A single aspartate stands out among the uncharged side chains on the β-strands that form this site on a curlin-associated protein from Ancylobacter. The binder is a nanobody, numbered sequentially along its chain.

Target: MSLRSSLCAVALILATASTAYAENNRGSVSQSGSRNSGSIGQVGRGNSADMAQLGRGHSALSLQVGADNVVNIAQRNKKNTAGVVQSGWGNWAKVQQFGLKNNVSVSQTGRANRTRIVQMGEANVAVIDQSGWVNLAQVFQLGTGSQVVNNQTGHHNVLVAVQR

Starting nanobody: QVQLVESGGGVVQAGGSLRLSCAASGSISTYHVMAWYRQAPGNVRRLVAAINLRDGSANYEDSVRGRFTISRDNAENTVSLQMNSLKPEDTAIYYCNVYVYNSKDKGLSQSWGQGTQVTVSS

Co-folded model of the target and the binder:
């Protein structure tokens, strides 16, 4: 229904609509600047997605399937790319890209997986895949051209990566 | 790159059933999530159902819950949408979608099928 269209400048429009008493999904996209693209998909119940794109040429994609998943993506400066897919229950992701041409991919499958990624520098890449429950990943990339690829399978696995 | 081909669309009377199928070029056991979207005339494309390809769990938009069932067949490398108790408002082009990590591009991306028309007559 056209009444549910976002004012976001996106090539692919995904509905964030939910019924007032059945779904309770929440999605918000804030775009300031030029050539920013954001896409939120939600199916299930109680999912929360927030995107903030400030600057130019950013790309953000999120998909939440299930219940009570939370994603927050913040992009500043230029040309940062973020993709987050959460499938399951109670997964949490926060992505902050404050530099130039940084790339993040997060996939969380299962229950209560948590990922936080901060990219302050340039051309950094973080790829986090969590499958299972109660896995934790924290990635801080402050330099140029750093790369983290991490796969956590099982439960209560912990990654902390700081790259300068 | 992943190619998706939908089939099974058609014209059916209200109350009838249809089964859509989506064949994938790569092994679906390596994907994260596959989904069906639909786009009615003059409207935006909306997410209808999704299946987690790691644990098989499914989720549905409220308007189709209880009437539609998404399932996978690893042997046939397909994801299907069984649509029962169809209503005129289910009339739309239905698209299969996959979210895939692409190691070359270092990112999650979407791939779409061409779509298959479903028309429910009253």
């Amino acid at each position: 229904m056209s009444l549910r269209s976002s004012l976001c400048a996106v090539a692919l429009i995904l509905a964030t609509a939910s019924t007032a008493y059945a779904e309770n999904n929440r999605g918000s996209v804030s775009q300031s600047g030029s050539r920013n693209s954001g896409s939120i998909g939600q199916v299930g119940r109680g999912n929360s997605a927030d995107m903030a794109q400030l600057g130019r040429g950013h790309s953000a994609l999120s998909l939440q399937v299930g219940a009570d998943n939370v994603v927050n993506i913040a992009q500043r400066n230029k040309k940062n790319t973020a993709g987050v897919v959460q499938s399951g229950w109670g997964n949490w992701a926060k992505v902050q890209q404050f530099g130039l041409k940084n790339n993040v991919s997060v996939s969380q499958t299962g229950r209560a997986n948590r990922t936080r990624i901060v990219q302050m520098g340039e051309a950094n890449v973080a790829v986090i895949d969590q499958s299972g429950w109660v896995n934790l990943a924290q990635v801080f990339q402050l330099g140029t051209g750093s790369q983290v690829v991490n796969n956590q399978t099982g439960h209560h696995n912990v990654l902390v990566a700081v790259q300068r | 790159q992943v190619q998706l081909v939908e089939s099974g669309g058609g014209v059916v009377q209200a109350g009838g059933s249809l089964r859509l199928s989506c064949a994938a070029s790569g092994s679906i056991s390596t994907y994260h999530v596959m989904a069906w979207y639909r786009q009615a005339p003059g409207n935006v494309r909306r997410l209808v159902a999704a299946i987690n390809l790691r644990d098989g769990s499914a989720n549905y938009e409220d308007s189709v819950r209880g009437r539609f069932t998404i399932s996978r067949d690893n042997a046939e490398n397909t994801v299907s949408l069984q649509m029962n108790s169809l209503k005129p408002e289910d009339t739309a082009i239905y698209y299969c979608n996959v979210y895939v990590y692409n190691s070359k591009d270092k990112g999650l991306s979407q791939s779409w099928g061409q779509g298959t028309q479903v028309t429910v007559s009253s």

All structures and outcomes here come from computational prediction, not from measurement. Each design is compared with the parent sequence, meaning the best one so far.

## Design 1: position 50

Q: What does A to V at position 50, in CDR2, do?

A: It is predicted to be deleterious. Binder A50 rests against target V65, and with valine the complex has no reliable placement. The branched side chain may be too bulky here.

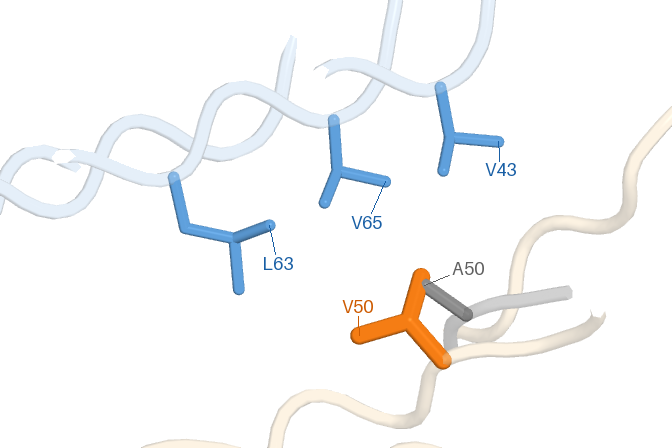
A to V at position 50 near target V43, L63 and V65, with the old side chain gray, the new one orange and target residues blue. The close-ups each come from a single predicted structure, whose polar contacts are dashed; the text goes by what most predictions agree on, which may be fewer bonds.

## Design 2: four CDR3 positions

Q: What follows from V to F at position 100, Y to W at 101, G to R at 107 and L to F at 108?

A: The set is predicted to be neutral and is not kept. Binder W101 covers target S105 and V127 as tyrosine did, and position 100 still lacks a steady contact. Binder R107 reaches target T81, while F108 stays over target G83 and V85 but loses the backbone hydrogen bond to S105. Gains and losses may cancel.

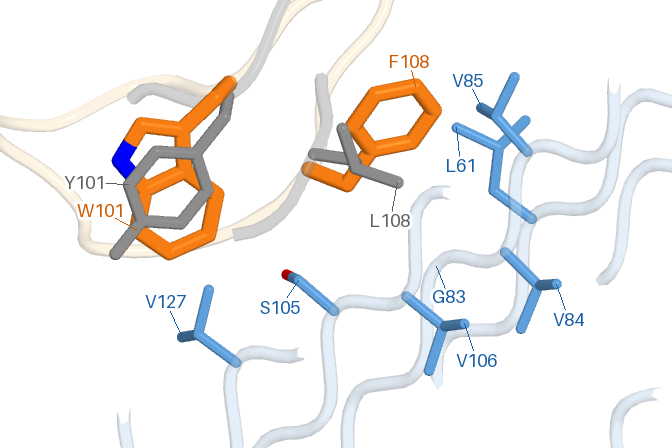
L to F at position 108 and Y to W at 101, with target G83, V85, S105 and V127.

## Design 3: CDR1 and CDR3

Q: What about V to L at position 33, Y to F at 99, G to A at 107 and L to F at 108?

A: This combination is predicted to be deleterious, and its docking is uncertain. In the parent sequence, binder V33, Y99 and L108 cover a hydrophobic patch around target L61, L63 and V85. Reshaping them together may spoil the fit, but no single mutation can be blamed.

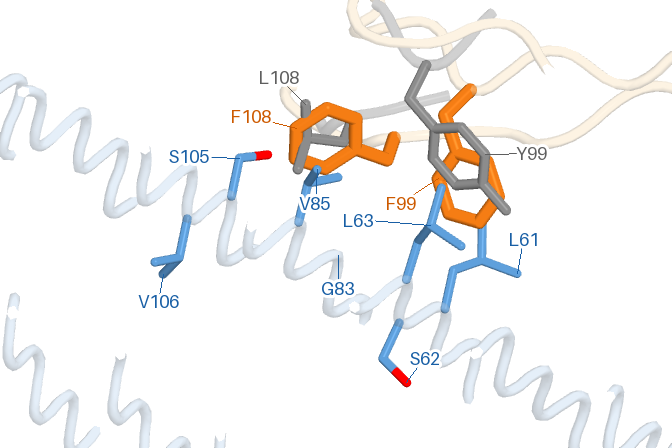
L to F at position 108 and Y to F at 99, with target L61, L63, G83 and V85.

## Design 4: position 59

Q: How does N to Y at position 59, in CDR2, fare?

A: The change is predicted to be deleterious. Binder N59 lies against target V43 and V65, whereas the tyrosine version finds no dependable arrangement. A ring could suit valines chemically, so size may be the obstacle.

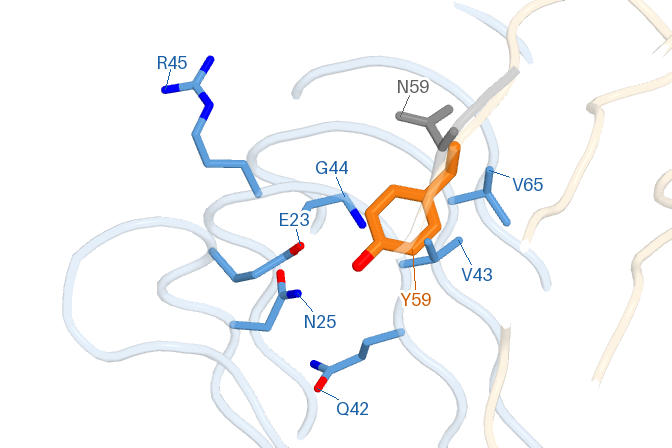
N to Y at position 59, overlaid on the parent's pose, near target V43 and V65.

## Design 5: position 54

Q: What happens with R to M at position 54, in CDR2?

A: Methionine is predicted to be deleterious. Binder R54 leans on target T109 and forms a salt bridge with the aspartate, D129. Methionine is long but uncharged, and the complex becomes uncertain, suggesting that the charge matters.

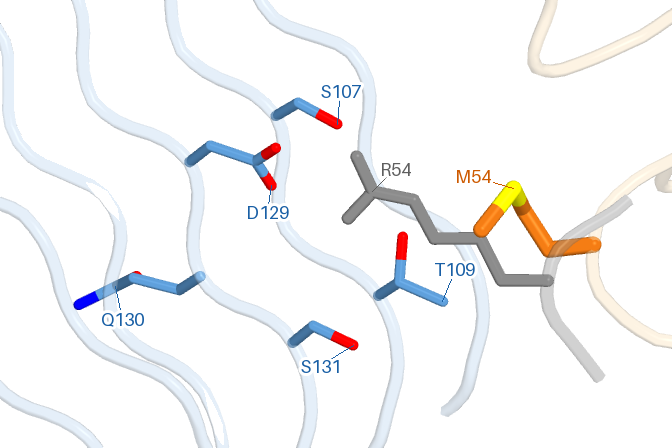
R to M at position 54, with target T109, D129 and S131.

## Design 6: position 32

Q: What does H to K at position 32, in CDR1, do?

A: It is predicted to be beneficial and enters the parent sequence. Binder H32 hydrogen-bonds to target S107. Lysine gives up that bond, stays against S107 and forms a salt bridge with target D129, the likely source of the gain. Binder R54 also picks up a hydrogen bond to target S131.

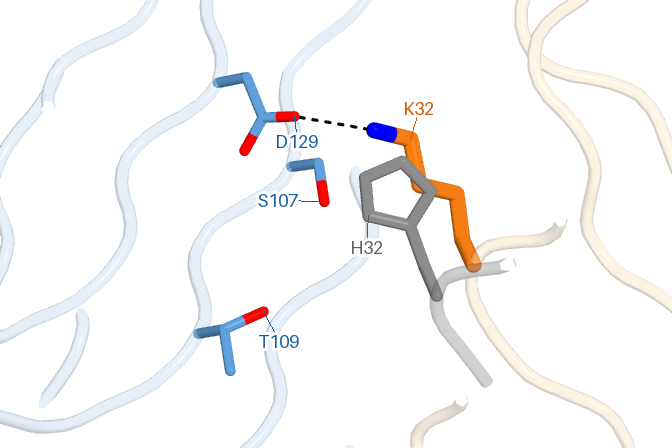
H to K at position 32, with target S107, T109 and D129.

## Design 7: CDR2 and CDR3

Q: What comes of A to P at position 58, K to L at 106, G to R at 107 and S to E at 109?

A: Together they are predicted to be beneficial, and all are carried forward. Binder L106 keeps lysine's backbone hydrogen bonds to target N103 and S105 and its contact with V125, though not V127. Binder R107 and E109 only graze the target, and position 58 has no steady contact. Leucine may suit a valine surface, but the contacts do not explain the gain or single out a mutation.

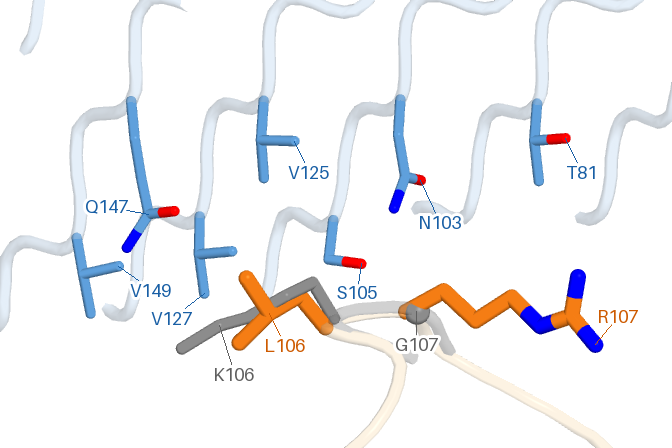
K to L at position 106 and G to R at 107, with target T81, N103, S105, V125 and V127.

## Design 8: position 110

Q: How does Q to D at position 110, in CDR3, fare?

A: Aspartate is predicted to be strongly deleterious, leaving no trustworthy complex. Binder Q110 only brushes target S39 and L61, which hardly explains so large a loss. A shorter, charged side chain may sit poorly beside the leucine.

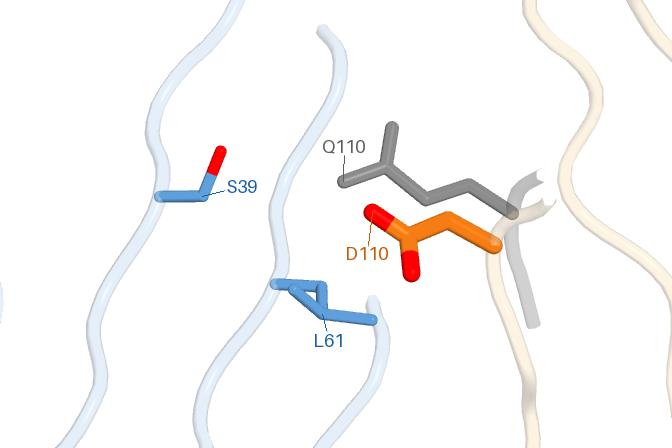
Q to D at position 110, with target S39 and L61.

## Design 9: positions 50, 101, 106 and 107

Q: What follows from A to N at position 50, Y to F at 101, L to A at 106 and R to T at 107?

A: The group is predicted to be strongly deleterious, and the docking becomes unreliable. Asparagine may crowd target V65, and alanine offers target V125 less hydrophobic surface than leucine. Neither effect can be separated from the other mutations.

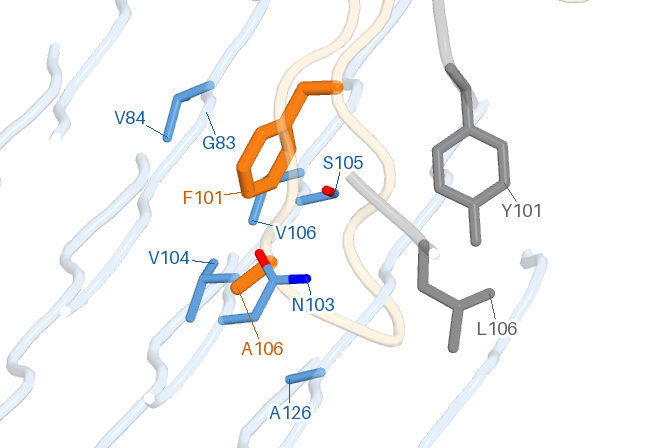
Y to F at position 101 and L to A at 106, overlaid on the parent's pose, near target N103, S105 and V106.

## Design 10: position 101

Q: What does Y to L at position 101, in CDR3, do?

A: Leucine is predicted to be beneficial and joins the parent sequence. Binder Y101 lies against target S105 and V127, which leucine only skims, while binder L106 now settles onto V127. The smaller side chain may make room for its neighbor.

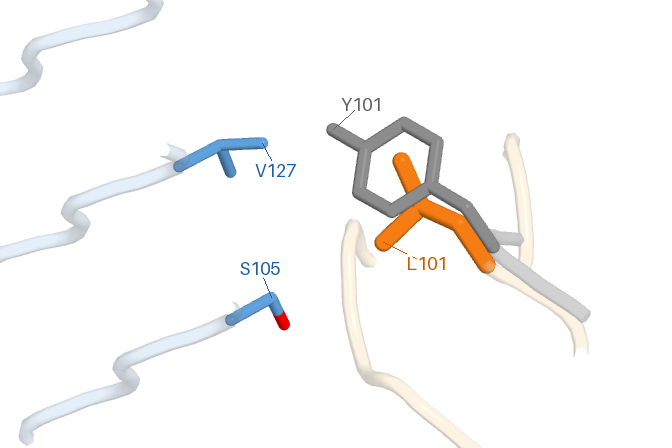
Y to L at position 101, with target S105 and V127.

## Design 11: position 100

Q: What about V to Y at position 100, in CDR3?

A: This is predicted to be neutral, so valine stays. Neither side chain holds a steady contact with the target, which probably explains the tolerance.

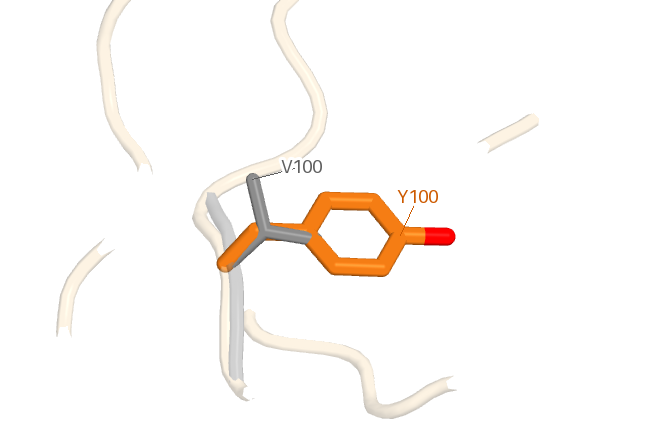
V to Y at position 100, with no target residue close enough to draw.

## Design 12: position 55

Q: What happens with D to E at position 55, in CDR2?

A: The longer acid is predicted to be neutral and is not adopted. It turns a glancing contact with target T109 into a fuller one, apparently without adding much.

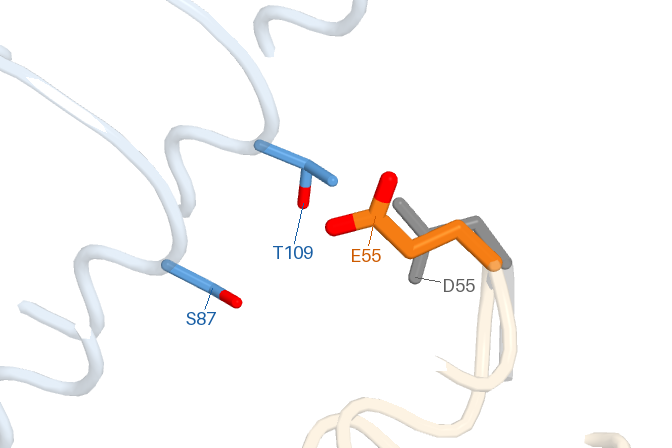
D to E at position 55, with target S87 and T109.

## Design 13: position 105

Q: How does D to T at position 105, in CDR3, fare?

A: Threonine is predicted to be neutral, and aspartate remains. Either residue hydrogen-bonds to target N103 through the backbone, so the side chain seems to matter little.

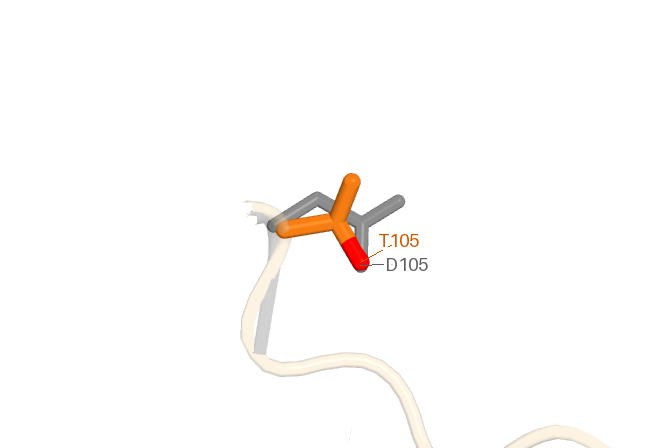
D to T at position 105, with no target residue close enough to draw.

## Design 14: position 32

Q: What does K to N at position 32 do?

A: It is predicted to be deleterious, so lysine stays. Asparagine hydrogen-bonds to target S107, as histidine did, but the salt bridge to target D129 disappears, along with the bond from binder R54 to target S131. Charge appears more valuable here than a hydrogen bond to serine.

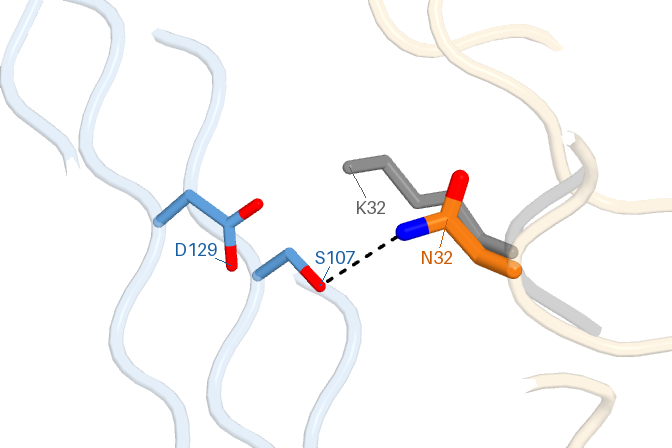
K to N at position 32, with target S107 and D129.

## Design 15: position 31

Q: What about Y to L at position 31, in CDR1?

A: The mutation is predicted to be neutral and is left out. Neither residue engages the target steadily. Elsewhere, binder D55 moves against target T109 and binder Q110 loses a hydrogen bond to target S39, with no net effect.

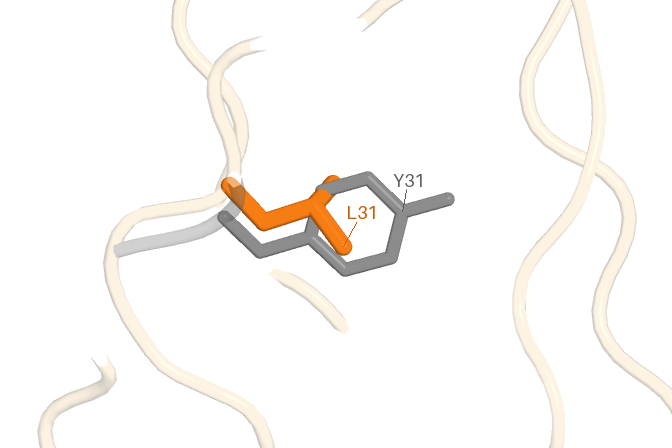
Y to L at position 31, with no target residue close enough to draw.

## The resulting nanobody

Design 10 is the best overall, with a confidently modelled interface and a predicted large improvement on the start. It carries K32, P58, L101, L106, R107 and E109.

Sequence: QVQLVESGGGVVQAGGSLRLSCAASGSISTYKVMAWYRQAPGNVRRLVAAINLRDGSPNYEDSVRGRFTISRDNAENTVSLQMNSLKPEDTAIYYCNVYVLNSKDLRLEQSWGQGTQVTVSS

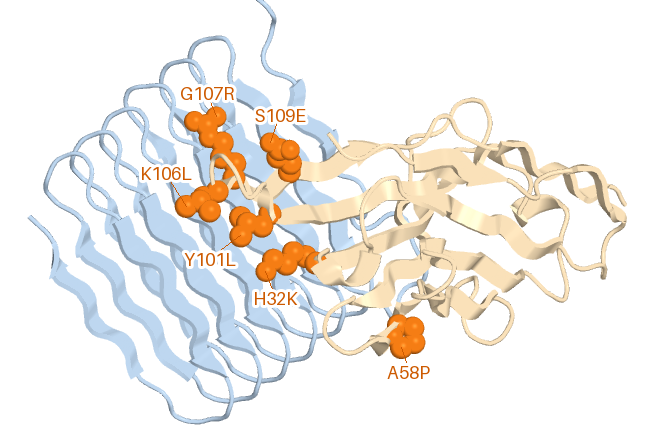
The whole complex, with the target pale blue, the binder pale orange and side chains that differ from the start as orange spheres.

## What this target wants

The predictions favor positive side chains at binder positions 32 and 54, both paired with target D129. They also favor hydrophobic cover for the strands, with binder V33, Y99 and L108 over the patch around target L61, L63 and V85, and binder L106 over target V125 and V127. Leucine is preferred to tyrosine at binder position 101. Backbone hydrogen bonds from CDR3 to target N103 and S105 complete this core, while binder positions 31, 55, 100 and 105 tolerate the substitutions tried.

The predictions argue against removing either positive charge near target D129, enlarging binder A50 or N59 beside target V65, or putting aspartate at binder position 110.